Reshaping an antibody against an OmpR/PhoB-type domain

A lone tyrosine sits among the lysines, acidic residues and hydrophobic side chains of this binding site. The target is an OmpR/PhoB-type domain-containing protein from Flavobacteriia, and the binder is an antibody Fv. Nothing here is measured: every structure and outcome is a computed prediction.

Target: MPKKEFELLSLLSSKPDKVFKREKIMEKVWGEKVIVGDRTIDVHIRKLREKIGDKYFKTIKGVGYKFIIEE

Starting design: VH: EVQLQESGPSLVKPSQTLSLTCSVTGVSITSVSQNWIRKFPGNKFEYMGYITDDGNLNYNPSLKSRISFTRDTSKNQFYLKLNSVTTEDTATYYCAIRRVRIWGAGTTVTVSS VL: DVVMTQSPVSLPVSLGDQASISCRSSQSFVLKVLLLLHHWFLQKPGQSPKLLIYKLSNRASGVPDRFSGSGSGTDFTFKISRVEAEDLGVYFCFQNMFLPYTFGGGTKLEIK

Computed backbone of the complex, before any changes:
């Protein structure tokens, strides 16, 4: 698993059911000093879904993402 | 009470399409994942894939393009089609929901001439 | 694919014995929360699989407290503190962390 995918997974899974805003995700995983495109998070979420499963990563439209264990 | 029941043929000829139905009572399939699992002779399980609560599909790569899942939310049913079957597809087929926490009784399918 | 290797393949016991079943993953569940994606099933002859332990260590509804599960990293353990006749059958571990999801090969619990 690539380093940034692991860091994203680690962040979201650290507090299941918590909505992490896109700005917070960018800060925690890529840092304040790194400039990346708007959709960098979305690409990494897609890769995580392919490896782990769709149901664990909920998109909160216009806000960010959360990790869920239960249905 | 949540219950699942598989239905379909018990015998399918090689090269035909296997079609199975899972009927669900006690919960809406729109609120849970739908899953298909089969057990071969000799205690080997294979997870075949899932449908998410909102309808996204995932198939085990071992089944490649032979498999398809559909569902009918108005009947609270979901379906398995497996194309071009061979005798190696002989197994007991199970449906499951809430990931794989609740299982149907299973239906044994024999692929034979 | 992640291989789940169960040991032993067959576990003969006397009623009242302790039983211990190992399940080893070919990939590590490095994050503690991801260990919750490991489960144990029992299949008795002529029946469908029944969930016994979900999310690593939680007993499913109606499962007696003599059943327990634990694990870390690649190593998962299922225990029965005192085996009863109703416990006989084949035990399977299952992981739903890495696609495709996989089962262990099974451990048959049987009377000596």
């Amino acid at each position: 698993m690539p380093k940034k995918e692991f860091e994203l997974l680690s962040l979201l899974s650290s507090k299941p059911d918590k909505v992490f805003k896109r700005e917070k995700i960018m800060e925690k995983v890529w840092g304040e000093k790194v400039i990346v495109g708007d959709r960098t998070i979305d690409v990494h979420i897609r890769k995580l879904r392919e490896k782990i499963g769709d149901k664990y990563f909920k998109t909160i439209k216009g806000v960010g993402y959360k990790f869920i264990i239960e249905e | 009470e949540v219950q699942l029941q598989e239905s379909g043929p018990s015998l399918v000829k090689p090269s035909q399409t296997l079609s199975l139905t899972c009927s669900v009572t006690g919960v809406s399939i729109t609120s849970v994942s739908q899953n298909w699992i089969r057990k071969f002779p000799g205690n080997k399980f294979e997870y075949m894939g899932y449908i998410t609560d909102d309808g996204n599909l995932n198939y085990n790569p071992s089944l490649k393009s032979r498999i398809s899942f559909t569902r009918d939310t108005s009947k609270n049913q979901f379906y398995l089609k497996l194309n071009s079957v061979t005798t190696e597809d002989t197994a007991t087929y199970y449906c499951a929901i809430r990931r794989v926490r609740i299982w149907g009784a299973g239906t044994t399918v024999t692929v034979s001439s | 694919d992640v291989v789940m290797t169960q040991s032993p393949v067959s576990l003969p016991v006397s009623l009242g014995d302790q039983a211990s079943i190992s399940c080893r993953s070919s990939q590590s569940f490095v994050l503690k929360v991801l260990l919750l994606l490991h489960h144990w099933f029992l299949q008795k002859p002529g029946q469908s699989p029944k969930l016994l332990i979900y999310k690593l260590s939680n007993r499913a509804s109606g499962v007696p407290d003599r059943f327990s599960g634990s694990g870390s990293g690649t190593d998962f353990t299922f225990k029965i503190s005192r085996v009863e006749a109703e416990d006989l059958g084949v035990y399977f571990c299952f992981q739903n962390m890495f696609l495709p999801y996989t089962f262990g090969g099974g451990t048959k619990l049987e009377i000596k």

Residues are numbered sequentially along each chain, not by an antibody scheme. At the start, light Leu37 and Asn96 meet that tyrosine, target Tyr56. The light chain also covers target Phe6, Leu9 and Ile52, while the heavy chain faces target Asp54, Lys55 and Glu71.

Mutant 1. Light Met97 to Tyr, in CDR-L3, is predicted to be neutral. The ring rests against target Ile52, which methionine only grazes, but heavy Asp53 loses its salt bridge to target Lys55. The effects may cancel.

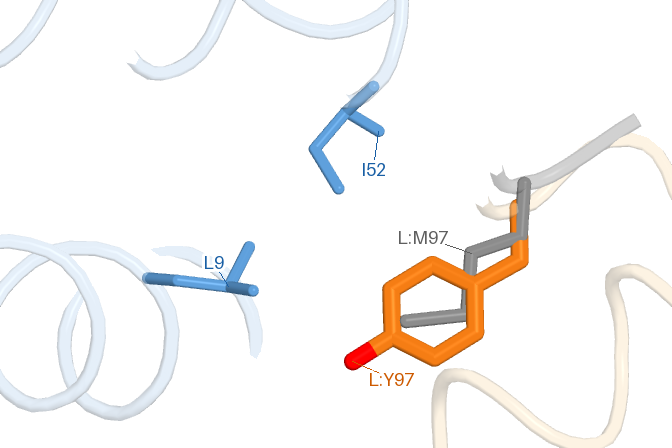
Light Met97 to Tyr, with the old side chain gray, the new one orange, and target Leu9 and Ile52 blue. Only one of the repeated predictions is pictured each time, with dashes for its possible hydrogen bonds; only those that persist from model to model count as bonds in the text.

Mutant 2. With heavy Val32 to His in CDR-H1 and heavy Thr52 to Arg in CDR-H2, computed binding goes down. Histidine gains a hydrogen bond to target Glu71 as heavy Ser33 loses its own, and arginine approaches the like-charged target Arg49. Either replacement could be responsible.

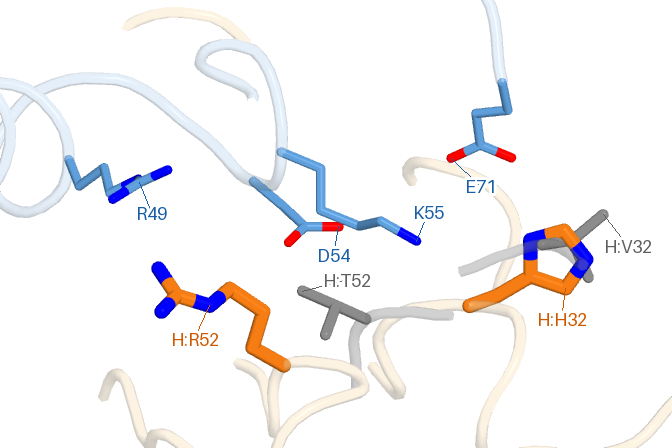
Heavy Val32 to His and Thr52 to Arg, with target Arg49, Asp54, Lys55 and Glu71.

Mutant 3. Heavy Tyr50 to Ile, in CDR-H2, is predicted to be strongly deleterious. Tyrosine lies against target Asp54 and hydrogen bonds to its side chain and backbone. Isoleucine lacks the ring and hydroxyl, a plausible cause, though the mutant cannot be placed reliably on the target.

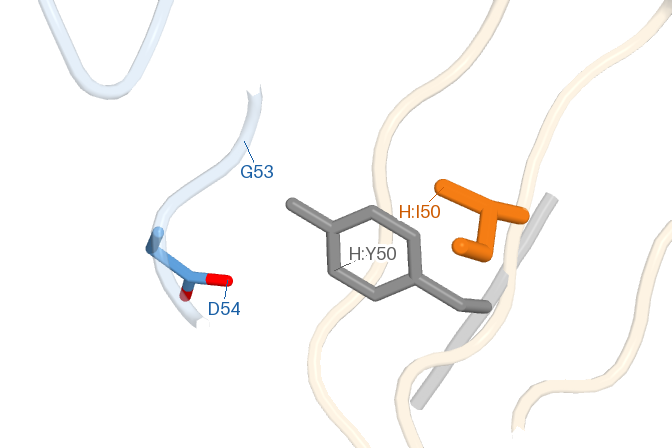
Heavy Tyr50 to Ile, with target Gly53 and Asp54.

Mutant 4. Heavy Arg98 to Asp, in CDR-H3, underperforms in silico. Arginine only brushes target Glu71, but aspartate puts a negative charge near that acid, probably causing repulsion. Heavy Tyr50 and Thr52 also lose packing contacts.

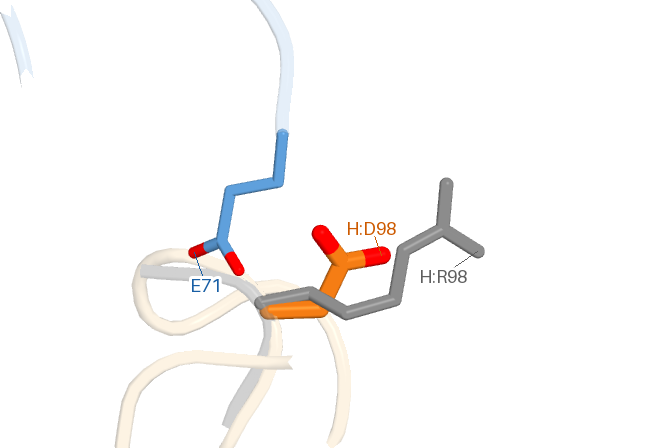
Heavy Arg98 to Asp, with target Glu71.

Mutant 5. Combining heavy Ser33 to Lys in CDR-H1 with heavy Arg99 to Phe in CDR-H3 sends computed binding sharply down. Serine hydrogen bonds to target Glu71, while arginine forms a salt bridge with it and contacts target Tyr56 and Ile69. Disrupting this network may be why no dependable complex emerges, but the replacements cannot be judged separately.

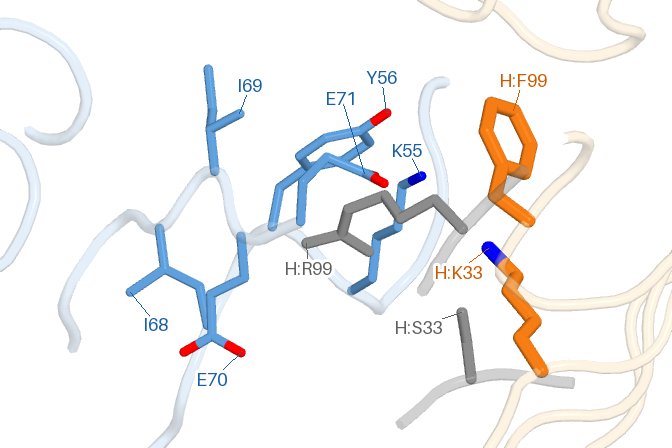
Heavy Ser33 to Lys and Arg99 to Phe, with target residues including Lys55, Tyr56, Ile69 and Glu71.

Mutant 6. Light Val33 to Ile, in CDR-L1, together with light Met97 to Leu is expected to give a stronger binder. Isoleucine keeps valine's contacts with target Ser13 and Ile69, and leucine settles against target Ile52. Closer hydrophobic packing at either position may explain the gain. Both replacements carry forward in the best design so far.

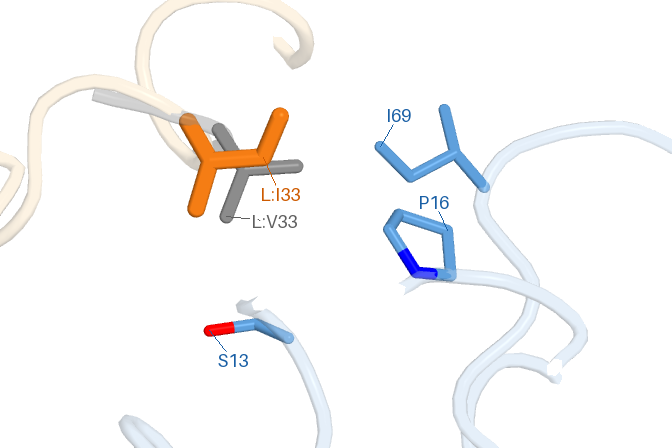
Light Val33 to Ile, with target Ser13, Pro16 and Ile69.

Mutant 7. Heavy Ser33 to Tyr with heavy Thr52 to Arg underperforms the best design so far in silico. Arginine trades threonine's contact with target Lys55 for a salt bridge to target Asp54. Tyrosine leans on target Lys55 but gives up serine's hydrogen bonds to target Glu71, which may outweigh that gain.

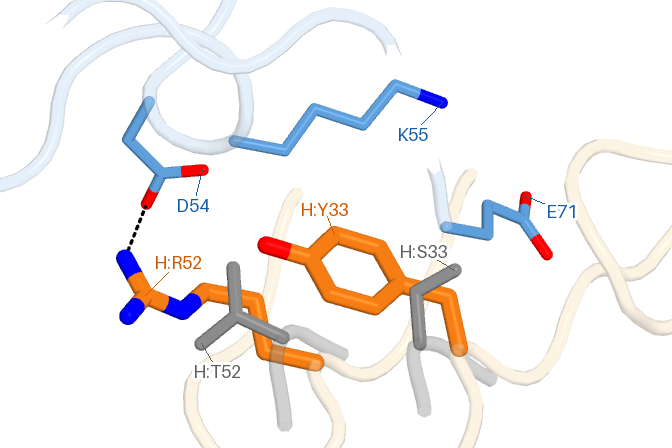
Heavy Ser33 to Tyr and Thr52 to Arg, with target Asp54, Lys55 and Glu71.

Mutant 8. Heavy Ser33 to Tyr on its own is predicted to be deleterious. Tyrosine hydrogen bonds to the backbone of target Lys55, but the bonds to target Glu71 vanish again, suggesting that they are worth more.

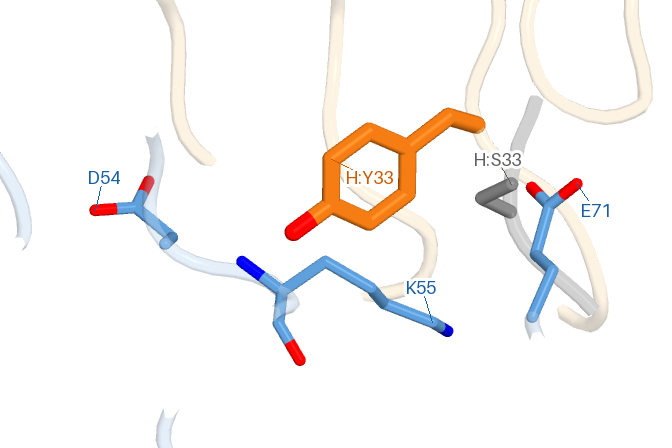
Heavy Ser33 to Tyr, with target Asp54, Lys55 and Glu71.

Mutant 9. Heavy Val32 to Arg plus heavy Ser33 to Phe leaves computed binding about level. Arginine, like valine, hardly reaches target Glu71. Phenylalanine rests on target Lys55 yet, unlike tyrosine, preserves the backbone hydrogen bond to target Glu71. That may be why this ring is tolerated, although the arginine could contribute.

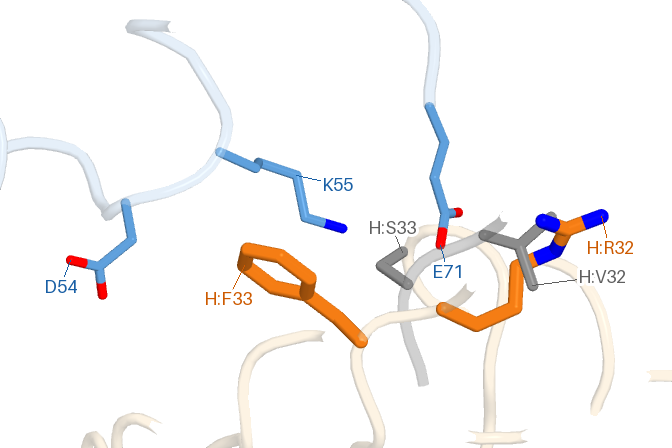
Heavy Val32 to Arg and Ser33 to Phe, with target Asp54, Lys55 and Glu71.

Mutant 10. Light Leu99 to Phe, in CDR-L3, is expected to make a weaker binder. The backbone hydrogen bond to target Lys51 survives, but leucine's close fit against target Lys51, Ile52 and Gly53 is gone. A flat ring seems to suit this surface less well than a branched chain.

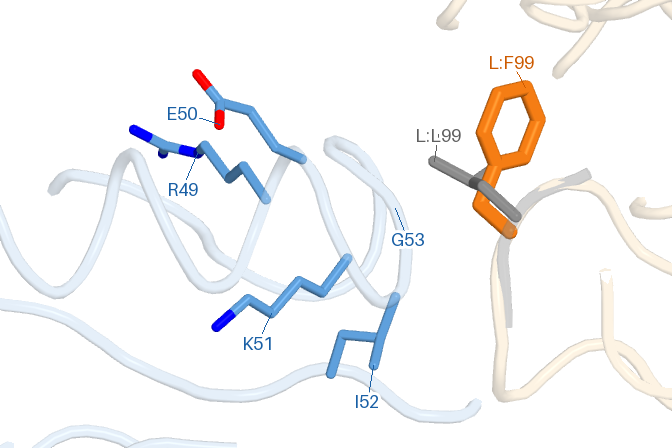
Light Leu99 to Phe, with target Arg49 through Gly53.

Mutant 11. After heavy Tyr50 to Arg and light Leu99 to Gly, computed binding falls steeply. The pair removes the ring that meets target Asp54 and Lys55 and the side chain that covers target Lys51 through Gly53. Either loss could matter, and the modelled complex is too uncertain to show new contacts.

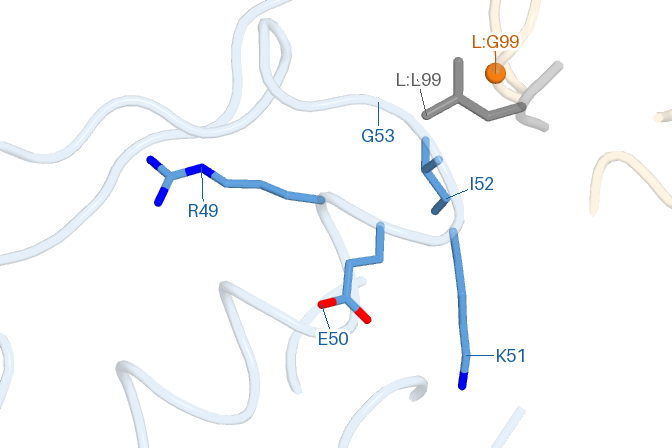
Light Leu99 to Gly, with target Arg49 through Gly53.

Mutant 12. Light Leu37 to Gln, in CDR-L1, underperforms badly in silico. Glutamine keeps leucine's contact with target Tyr56 and adds hydrogen bonds to it and to target Lys55, while heavy Arg99 loses its bond to the backbone of target Ile69. Burying a polar amide may cost more than the new bonds repay.

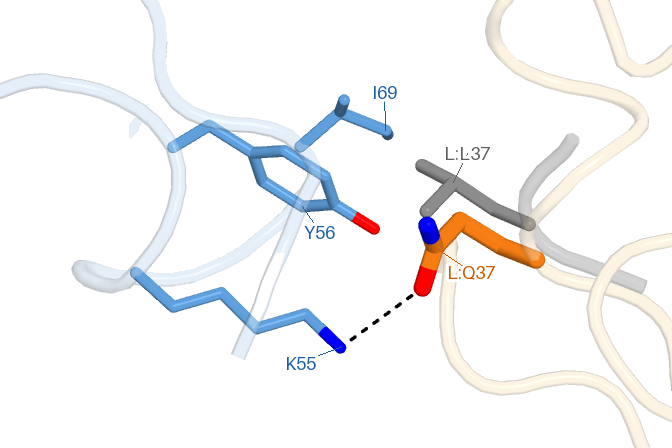
Light Leu37 to Gln, with target Lys55, Tyr56 and Ile69.

Mutant 13. Heavy Arg98 to Lys is predicted to be neutral. Either side chain only skims target Glu71. Given the aspartate result, charge seems to matter more here than exact shape.

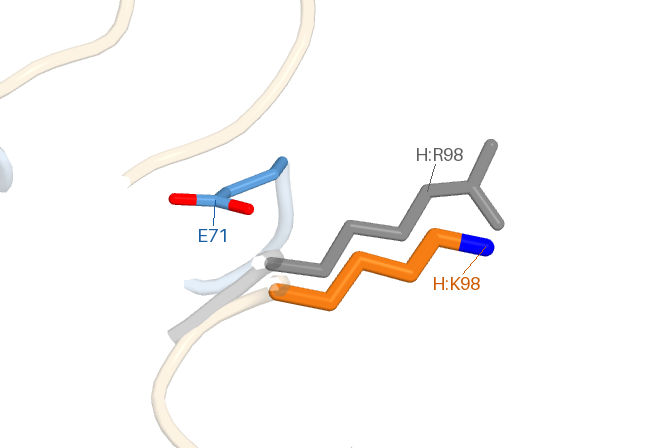
Heavy Arg98 to Lys, with target Glu71.

Mutant 14. Light Phe98 to Tyr, in CDR-L3, outperforms the best design so far in silico and is kept. Both rings make only glancing contact with target Lys51, so the contacts do not explain the gain.

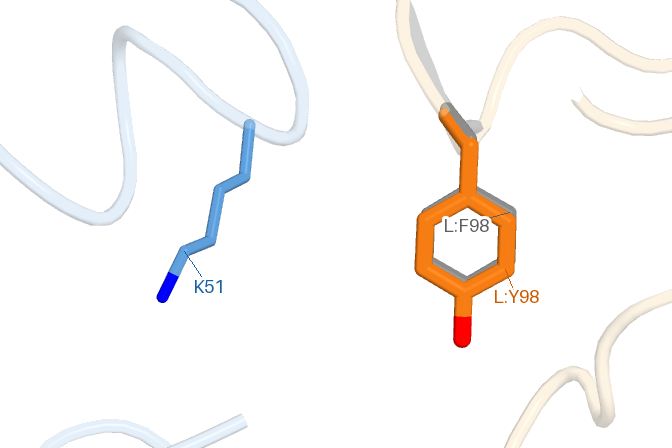
Light Phe98 to Tyr, with target Lys51.

Mutant 15. Heavy Arg101 to Thr, in CDR-H3, with light Tyr98 to Leu is expected to give a much weaker binder. Threonine loses arginine's salt bridge to target Glu70 and finds no lasting contact, while leucine stays at the fringe of target Lys51 and Ile52. The lost bridge is a plausible cause, but removing the tyrosine may also count.

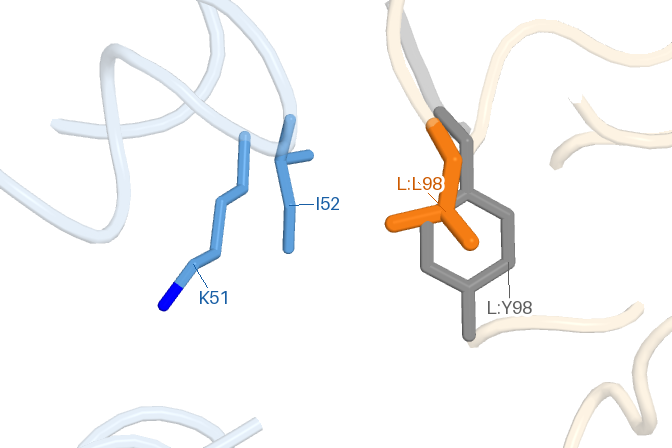
Light Tyr98 to Leu, with target Lys51 and Ile52.

Mutant 16. Light Asn96 to Glu, in CDR-L3, is predicted to be beneficial and carries forward. Glutamate gives up asparagine's side-chain hydrogen bond to target Tyr56, keeps the backbone one, and forms a salt bridge with target Lys55. An acid probably suits this spot because that lysine also lies near the positive heavy Arg99.

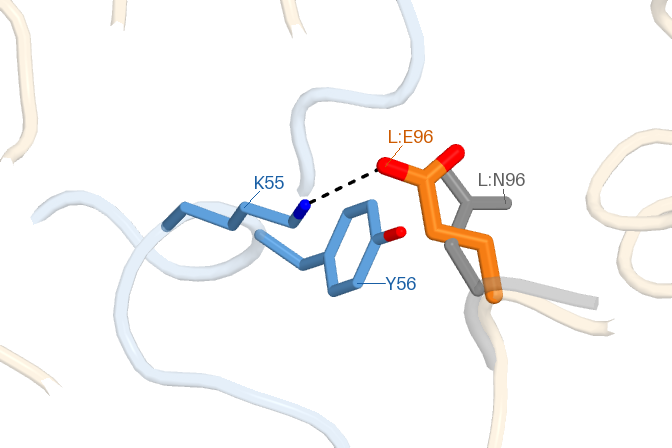
Light Asn96 to Glu, with target Lys55 and Tyr56.

Mutant 17. With light Leu97 to Phe, computed binding goes down. The ring keeps leucine's contact with target Ile52 and also reaches target Leu9, so the contacts offer no clear reason for the drop.

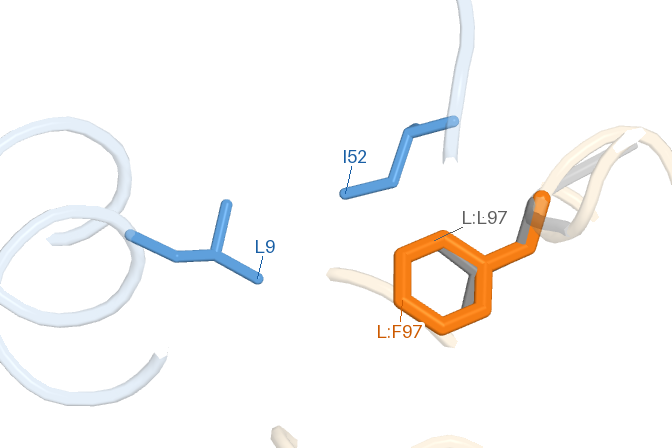
Light Leu97 to Phe, with target Leu9 and Ile52.

The best design overall is mutant 16, which carries light Val33 to Ile, Asn96 to Glu, Met97 to Leu and Phe98 to Tyr. It far outperforms the starting design in silico, and its interface is modelled with confidence.

Final design: VH: EVQLQESGPSLVKPSQTLSLTCSVTGVSITSVSQNWIRKFPGNKFEYMGYITDDGNLNYNPSLKSRISFTRDTSKNQFYLKLNSVTTEDTATYYCAIRRVRIWGAGTTVTVSS VL: DVVMTQSPVSLPVSLGDQASISCRSSQSFVLKILLLLHHWFLQKPGQSPKLLIYKLSNRASGVPDRFSGSGSGTDFTFKISRVEAEDLGVYFCFQELYLPYTFGGGTKLEIK

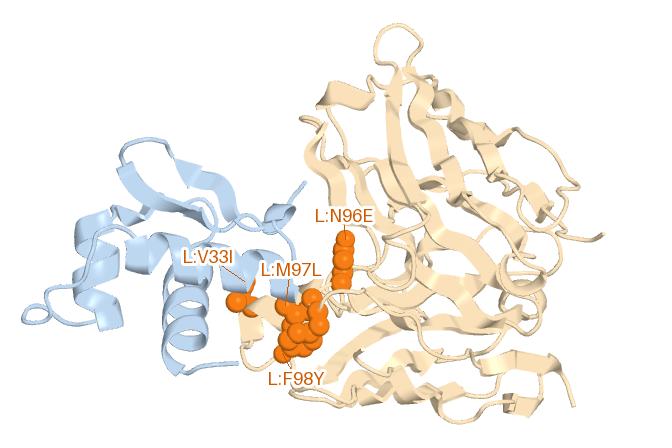
The final complex, with the target pale blue, the binder pale orange, and side chains that differ from the start as orange spheres.

For this target, the predictions favor aliphatic side chains over its hydrophobic surface. Light Val30, Leu31 and Leu34 cover the patch around target Phe6 and Leu9, and light Ile33 meets target Ser13 and Pro16. Leucines suit light position 37, against target Tyr56, and light positions 97 and 99, against target Ile52. Tyrosine is preferred at light position 98, for unclear reasons.

Around the charged residues, they favor matched polar partners: heavy Tyr50 for target Asp54, light Glu96 for target Lys55, heavy Ser33 and Arg99 for target Glu71, and positive side chains near target Glu70 and Glu71. They disfavor losing heavy Tyr50, an acid at heavy position 98, tyrosine at heavy position 33, glutamine at light position 37, and phenylalanine at light positions 97 and 99. Added contacts alone do not guarantee better computed binding.